The target is a regulatory protein from Eubacteriales.

Target sequence: MSNDRKNKFVSIGYGNVVNSDRVLAVLSVSGHAAQRRLKIAEEQGKLIDGTCGRKTRAIIVLDQDGCVLTTGLNAQTLTDRLNGENTDDE

Starting antibody Fv, numbered sequentially along each chain: VH: EVQLQQSGGELAKPGASVKMSCKSSGYKYDFAVIHWAKQAAGAGLEWIGYITTNGVVMAYNAAFKGKATLAADKSSSTAYMAAAALTSEDSAVYYCARVEHLYITYWGQGTTLTVSS VL: DVLMTQAPLTLPVSLGDQASISCRSSQALLHEIFGNLLEWYLQKPGQSPALLIYKASNRASGVPDRFSGSGSGTDFTLKISRVEAEDLGVYYCFQSAHNPPTFGGGTKLEIK

Computed backbone of the complex, before any changes:
Amino acid sequence: MSNDRKNKFVSIGYGNVVNSDRVLAVLSVSGHAAQRRLKIAEEQGKLIDGTCGRKTRAIIVLDQDGCVLTTGLNAQTLTDRLNGENTDDE
Amino acid sequence: EVQLQQSGGELAKPGASVKMSCKSSGYKYDFAVIHWAKQAAGAGLEWIGYITTNGVVMAYNAAFKGKATLAADKSSSTAYMAAAALTSEDSAVYYCARVEHLYITYWGQGTTLTVSS
Amino acid sequence: DVLMTQAPLTLPVSLGDQASISCRSSQALLHEIFGNLLEWYLQKPGQSPALLIYKASNRASGVPDRFSGSGSGTDFTLKISRVEAEDLGVYYCFQSAHNPPTFGGGTKLEIK
């Protein structure tokens, strides 16, 4: 069954959207794990910069592509959105 | 060796829609970000939006929301841009461009769209 | 939107001259993690743009060392130490530090 009516792109700030079904994890940028993943993703060409302005507050780890997406939203805000806090958003 | 092959030029009437393609080949990484840009005759470059090759992440310039729609098909290594409700102001060369390591490294040859008046 | 202002709009030169192109952004382009997210592209007549400089000062693969980029924050410069005929065309700066990413208006390098 196609999910064309259920395709849920969630805002991650500044005009960027992500398919919520493809998110594995949200990490605060202040952690050592996030910093390590950012550098590895950049080296492998799998980094997407979704920030606007200067501060990256969180990174989003995408599924088995190993891609990392930066965002200016903090991890809590992203987690809330991904858990459906805005499920009625059209 | 990396190449972005864009679909052929288009001639359209006002009010019509068009869908153009951008096929990647020769790359080391099958994942990438594909940007789209517009260059009207005699004008500079204007950013339309981006989509990742797996279709998971995208963004649009607010000026092109409702006008342009981006899509990607990972299995064919092809990104698409559709433009709707065409007017003569949409006549331009449209480029796709592939990002490696946070900056655009490769550009397609461009697709010329001509919207009759 | 971040405004990218290039100067001059047209730069006539003789072959062998030094050329200098300015790009000023309305907001700082320094990313706290990735540095200055400012690129330079050259679009030769009848061709697609091609990358010259990334992160303000790094030459892309295959770009001759007569091209150099400098600057930080809001003020950036592209220099060509000895202009050759193959360098003619329109130069664009581009920022991706802010959404939407934006191009400068272009600088046409031409033979006087």
């Amino acid at each position: 069954m196609s999910n064309d009516r259920k395709n849920k792109f969630v805002s991650i700030g500044y005009g960027n959207v992500v398919n919520s079904d493809r998110v594995l994890a949200v990490l605060s940028v202040s952690g050592h794990a996030a910093q390590r993943r950012l550098k590895i993703a950049e080296e492998q060409g799998k980094l997407i910069d979704g920030t606007c302005g200067r501060k990256t507050r969180a990174i989003i780890v995408l599924d088995q592509d190993g891609c990392v997406l930066t965002t200016g939203l903090n991890a809590q805000t992203l987690t809330d959105r991904l858990n459906g806090e805005n499920t009625d958003d059209e | 060796e990396v190449q972005l092959q864009q679909s052929g030029g288009e001639l359209a009437k006002p009010g019509a829609s068009v869908k153009m393609s951008c096929k990647s080949s020769g790359y080391k990484y099958d994942f990438a970000v594909i940007h789209w840009a517009k260059q009207a005759a005699g004008a500079g470059l204007e950013w339309i939006g981006y989509i990742t090759t797996n279709g998971v992440v995208m963004a649009y310039n607010a000026a092109f929301k409702g006008k342009a729609t981006l899509a990607a098909d990972k299995s064919s290594s092809t990104a698409y841009m559709a433009a709707a409700a065409l007017t003569s102001e949409d006549s331009a060369v449209y480029y796709c461009a592939r990002v490696e390591h946070l900056y655009i490294t490769y550009w397609g040859q461009g697709t010329t769209l001509t919207v009759s008046s | 939107d971040v405004l990218m202002t290039q100067a001059p709009l047209t730069l006539p030169v003789s072959l062998g001259d030094q050329a200098s192109i300015s790009c000023r952004s309305s907001q700082a382009l320094l990313h706290e993690i990735f540095g200055n997210l400012l690129e330079w592209y050259l679009q030769k007549p009848g061709q697609s743009p091609a990358l010259l400089i990334y992160k303000a000062s790094n030459r892309a693969s295959g770009v001759p060392d007569r091209f150099s980029g400098s600057g930080s924050g809001t003020d950036f410069t592209l220099k060509i130490s000895r202009v050759e005929a193959e360098d003619l065309g329109v130069y664009y700066c581009f920022q991706s530090a802010h959404n939407p990413p934006t191009f400068g208006g272009g600088t046409k390098l031409e033979i006087k």

All structures and binding effects here are computed predictions, not experimental findings.

## Candidate 1

Problem: How would the binder fare with light-chain Glu32 to Ala and Asn99 to Phe?

Solution: Likely worse than the start, which remains the working design. Glu32 hydrogen-bonds to the target backbone at Thr56, and Asn99 does so at Tyr14. Neither new side chain can make such bonds, which may explain the decline, though the candidate cannot be placed reliably.

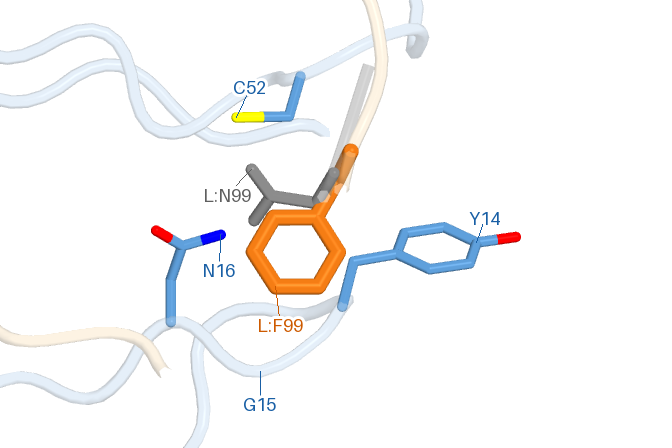
Light-chain Asn99 to Phe near target Tyr14 and Cys52, with the old side chain gray, the new orange and target residues blue. Only one of the repeated predictions is pictured each time, with dashes for its possible hydrogen bonds; the text follows the consensus of the predictions, so the two can differ.

## Candidate 2

Problem: Is a variant with heavy-chain Val57 to Ile and light-chain Phe34 to Glu worth ordering?

Solution: No, predicted binding drops sharply. Val57 rests against target Ile48 and Leu69, and Phe34 against target Leu47. The new arrangement is uncertain, but Ile might crowd its site, or Glu might put charge against a hydrophobic surface.

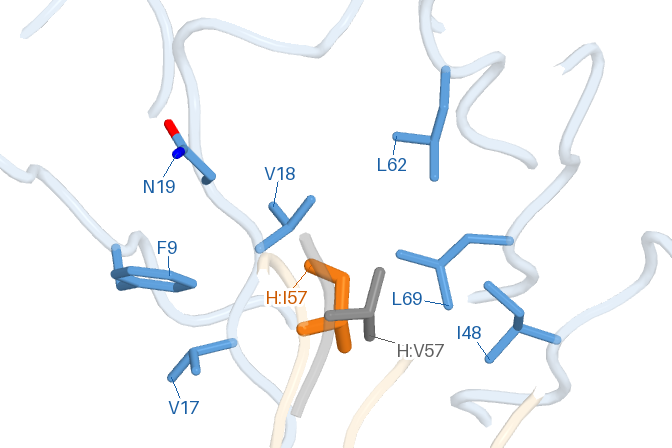
Heavy-chain Val57 to Ile, overlaid on the working design's pose, near target Ile48 and Leu69.

## Candidate 3

Problem: Should I expect light-chain Glu32 to Tyr and Phe34 to Leu to boost binding?

Solution: No, expect little change, so neither is kept. Tyr32 retains contact with target Lys55 but loses the hydrogen bond to Thr56, suggesting that bond is dispensable. Leu34 meets target Asp49 instead of Leu47.

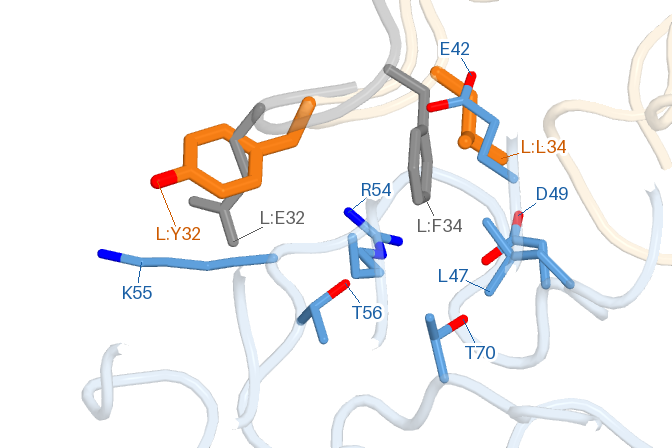
Light-chain Phe34 to Leu and Glu32 to Tyr near target Leu47, Asp49, Lys55 and Thr56.

## Candidate 4

Problem: Would heavy-chain Phe31 to Ile and Gly55 to His, with light-chain Asn99 to His, be worth keeping?

Solution: Not especially; predicted binding barely changes. Ile31 touches target Asp65 in place of Lys46, Ile48 and Cys67, while His55 only grazes the target. His99 preserves the hydrogen bond to target Tyr14, plausibly because His, like Asn, can donate one.

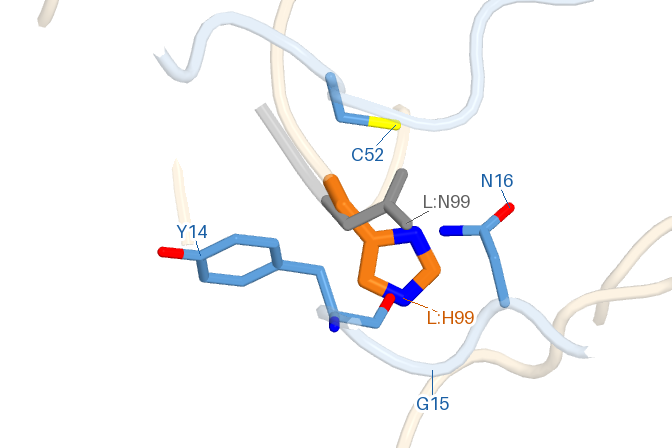
Light-chain Asn99 to His near target Tyr14 and Cys52.

## Candidate 5

Problem: What do heavy-chain Val56 to Ile and light-chain Ala97 to Leu do to binding?

Solution: They enhance predicted binding, and both enter the working design. Ile56 keeps the backbone pairing with target Asn19 and the packing against Arg22 and Leu62. Leu97 trades a backbone hydrogen bond with target Gly53 for packing against Cys52 and Gly53. Either larger hydrophobic side chain may fill its space better.

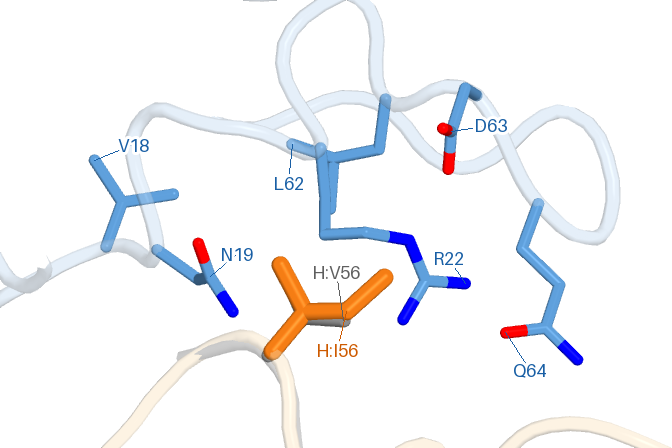
Heavy-chain Val56 to Ile near target Asn19, Arg22 and Leu62.

## Candidate 6

Problem: How would the working design fare with heavy-chain Ile104 to Ser, plus light-chain His98 to Tyr and Pro101 to Gln?

Solution: Likely far better, and all three carry forward. His98 hydrogen-bonds to the backbone of target Cys52, whereas Tyr98 lies against target Cys52 and Gly53. Neither other position contacts the target steadily, before or after. Elsewhere, heavy-chain Phe31 and Asn54 gain contacts with target Asp65, so the benefit may be partly indirect.

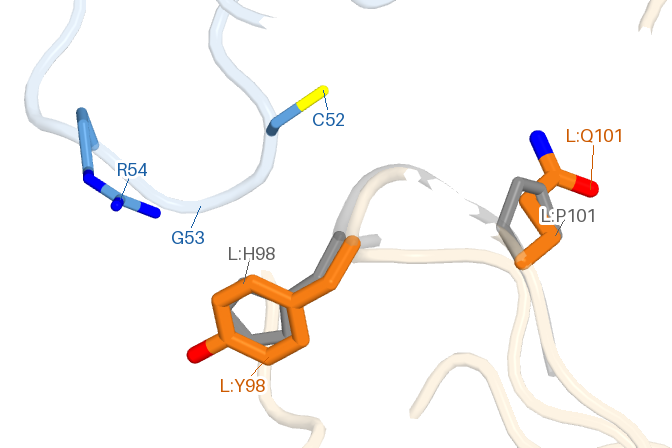
Light-chain His98 to Tyr and Pro101 to Gln, with target Cys52, Gly53 and Arg54.

## Candidate 7

Problem: Should I order the variant with light-chain Glu32 to Met and Phe34 to Trp?

Solution: Yes, modelled binding improves, and both edits are kept. Met32 gives up the hydrogen bonds to target Thr56 and finds no lasting partner. Trp34 covers target Asp49 as well as Leu47, so its broader ring may outweigh that loss.

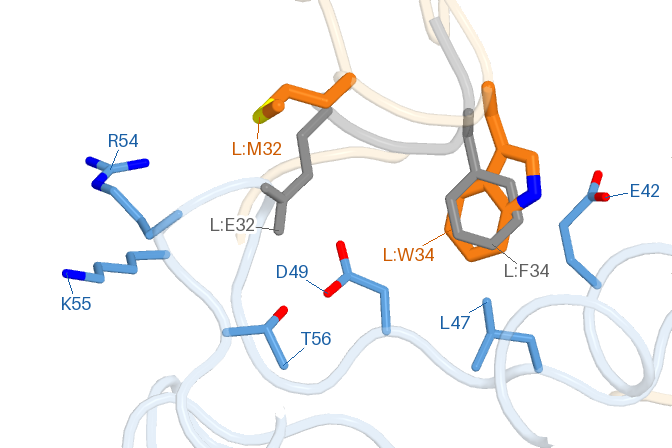
Light-chain Phe34 to Trp and Glu32 to Met, with target Leu47, Asp49 and Thr56.

## Candidate 8

Problem: Should I expect a boost from heavy-chain Phe31 to Trp and Ile56 to Glu, with light-chain Asn99 to Ser?

Solution: No, expect a steep decline. No dependable structure emerges, so explanations are tentative. Glu56 may bring charge against target Leu62, Trp31 may crowd target Ile48, and Ser99 may fall short of target Tyr14.

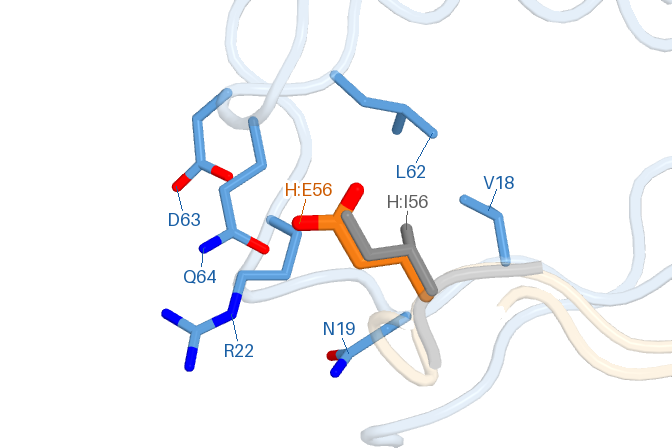
Heavy-chain Ile56 to Glu near target Arg22, Leu62 and Asp63.

## Candidate 9

Problem: Would heavy-chain Asp30 to Asn and Leu102 to Val be worth adopting?

Solution: Not especially; computed binding stays about level. Asn30 removes a negative charge near target Asp65 and only brushes that residue, suggesting the repulsion costs little. Neither Leu102 nor Val102 engages the target steadily.

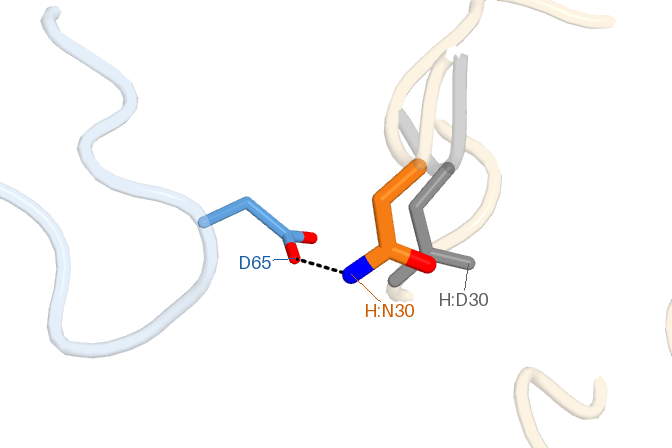
Heavy-chain Asp30 to Asn near target Asp65.

## Candidate 10

Problem: What happens with heavy-chain Ile56 to Val and light-chain Trp34 to Phe?

Solution: Restoring these starting residues impairs predicted binding. Val56 keeps the same partners with less bulk, while Phe34 holds target Leu47 but loses Asp49. At least one of the larger side chains apparently matters, and both stay.

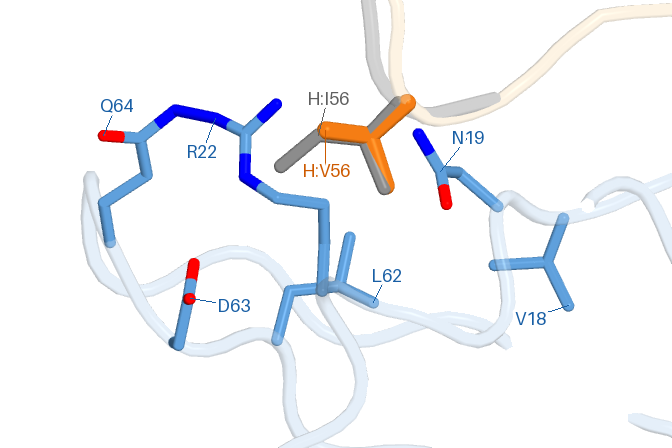
Heavy-chain Ile56 to Val near target Asn19, Arg22 and Leu62.

## Candidate 11

Problem: How would the binder fare with heavy-chain Phe31 to Leu, Asn54 to Arg and Leu102 to Lys?

Solution: Likely worse than the working design. Leu31 loses its packing against target Asp65, and Arg54 loses the hydrogen bond to it. Arg54 reaches target Gln64 but sits near target Arg22, where like charges may repel. Position 102 still has no stable partner.

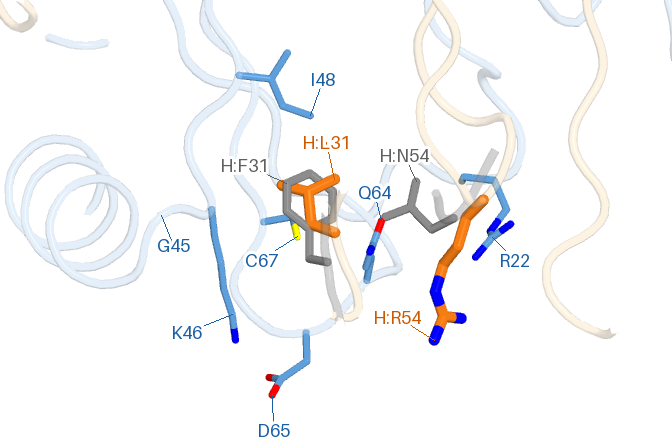
Heavy-chain Phe31 to Leu and Asn54 to Arg near target Arg22, Ile48 and Asp65.

## Candidate 12

Problem: Is a variant with heavy-chain Ile56 to Thr, Val57 to Ala and Leu102 to Tyr worth ordering?

Solution: No, predicted binding is far worse. Ile56 and Val57 together cover target Leu62, Ile48 and Leu69. Smaller replacements may leave this hydrophobic patch underfilled, although the candidate's placement is uncertain and Tyr102 could also contribute.

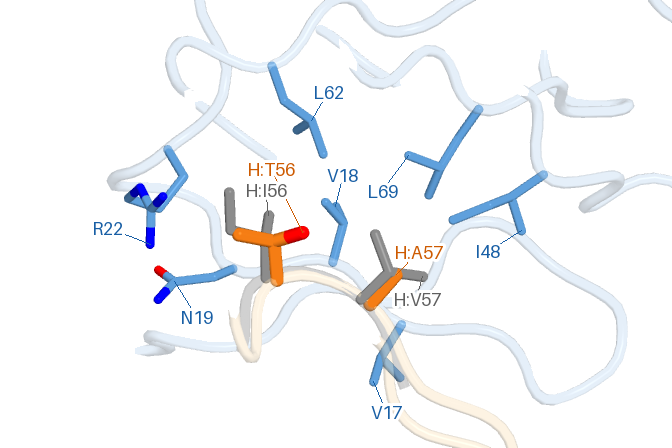
Heavy-chain Ile56 to Thr and Val57 to Ala near target Ile48, Leu62 and Leu69.

## Candidate 13

Problem: Should I expect heavy-chain Gly55 to Leu and Ile56 to Gln to strengthen binding?

Solution: No, expect a large decline. The contacts alone do not explain it: although some packing is lost elsewhere, Leu55 adds a backbone hydrogen bond to target Asn19, and Gln56 keeps its partners while adding target Asp63 and Cys67. Burying a polar amide or replacing flexible glycine may be costly.

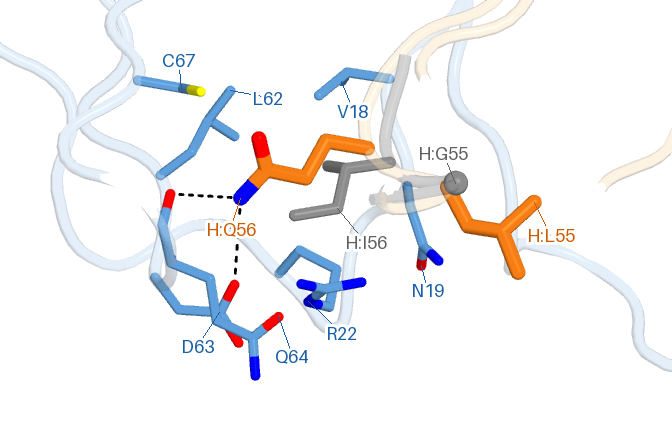
Heavy-chain Ile56 to Gln and Gly55 to Leu near target Asn19, Leu62 and Asp63.

## Candidate 14

Problem: Would heavy-chain Leu102 to Gln and light-chain Leu97 to Val be worth keeping?

Solution: Not especially; modelled binding hardly moves. Shorter Val97 only skims target Cys52, but light-chain His31 gains packing against target Asp49 and Gly53, perhaps compensating. Gln102, like Leu, makes no persistent contact.

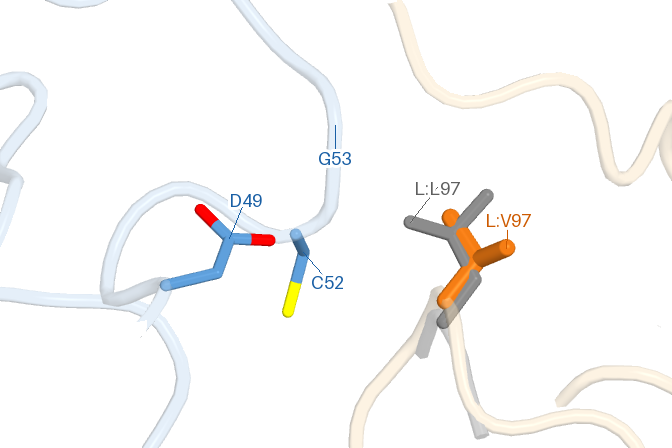
Light-chain Leu97 to Val near target Asp49, Cys52 and Gly53.

## Candidate 15

Problem: What do heavy-chain Gly55 to Lys and light-chain Leu97 to Phe do to binding?

Solution: They greatly impair predicted binding. Lys55, like Gly, only grazes target Phe9. Phe97 shifts from target Cys52 to Gly53, and heavy-chain Thr52 loses target Ile48. Added bulk at either site may disturb the fit, but the contacts leave the cause unclear.

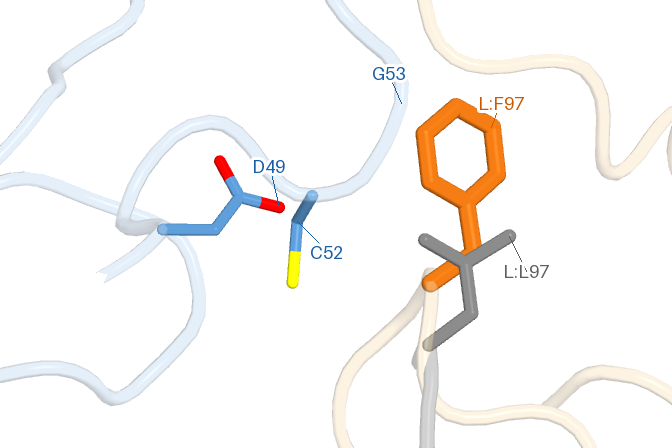
Light-chain Leu97 to Phe near target Asp49, Cys52 and Gly53.

## Candidate 16

Problem: How would the binder fare with heavy-chain Thr52 to Arg and light-chain Ile33 to Tyr?

Solution: Likely far worse than the working design. Arg52 still meets target Ile48, where a long, charged side chain may fit poorly. Tyr33 loses contact with target Glu42, and the salt bridge from heavy-chain Lys74 to target Asp65 disappears.

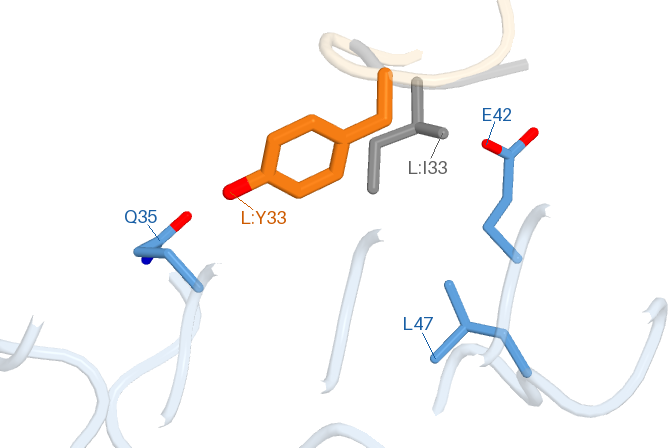
Light-chain Ile33 to Tyr, with target Gln35, Glu42 and Leu47.

## What the target wants

Candidate 7 is the best design overall, predicted to bind far better than the start. It carries heavy-chain Ile56 and Ser104, with light-chain Met32, Trp34, Leu97, Tyr98 and Gln101.

Final sequence: VH: EVQLQQSGGELAKPGASVKMSCKSSGYKYDFAVIHWAKQAAGAGLEWIGYITTNGIVMAYNAAFKGKATLAADKSSSTAYMAAAALTSEDSAVYYCARVEHLYSTYWGQGTTLTVSS VL: DVLMTQAPLTLPVSLGDQASISCRSSQALLHMIWGNLLEWYLQKPGQSPALLIYKASNRASGVPDRFSGSGSGTDFTLKISRVEAEDLGVYYCFQSLYNPQTFGGGTKLEIK

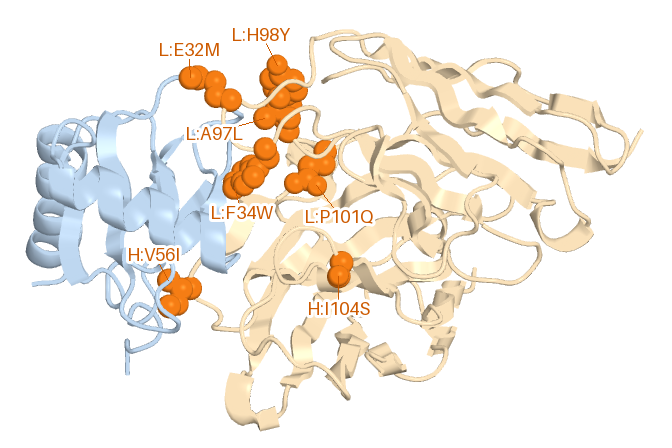
The final complex, with the target pale blue, the binder pale orange and side chains that differ from the start as orange spheres.

Every candidate combines edits, so preferences at single positions are inferences. In the heavy chain, the predictions favor hydrophobic Ile56, Val57 and Met58 against target Leu62, Ile48, Leu69 and Phe9, with backbone pairing to target Asn19 and Val17. Aromatic Phe31 and compact Thr52 also cover target Ile48, while polar Asn54 and positive Lys74 engage target Asp65.

In the light chain, they favor broad Trp34 over target Leu47 and Asp49, Ile33 against target Glu42, a medium aliphatic residue at 97 near target Cys52, and a hydrogen-bond donor at 99 for the backbone of target Tyr14.

They disfavor candidates with polar or charged residues at heavy-chain 56, Arg at heavy-chain 52 or 54, Glu at light-chain 34, or Phe at light-chain 97. At heavy-chain 55, Gly is the safest choice: His appears tolerated, but Leu and Lys both accompany large predicted losses.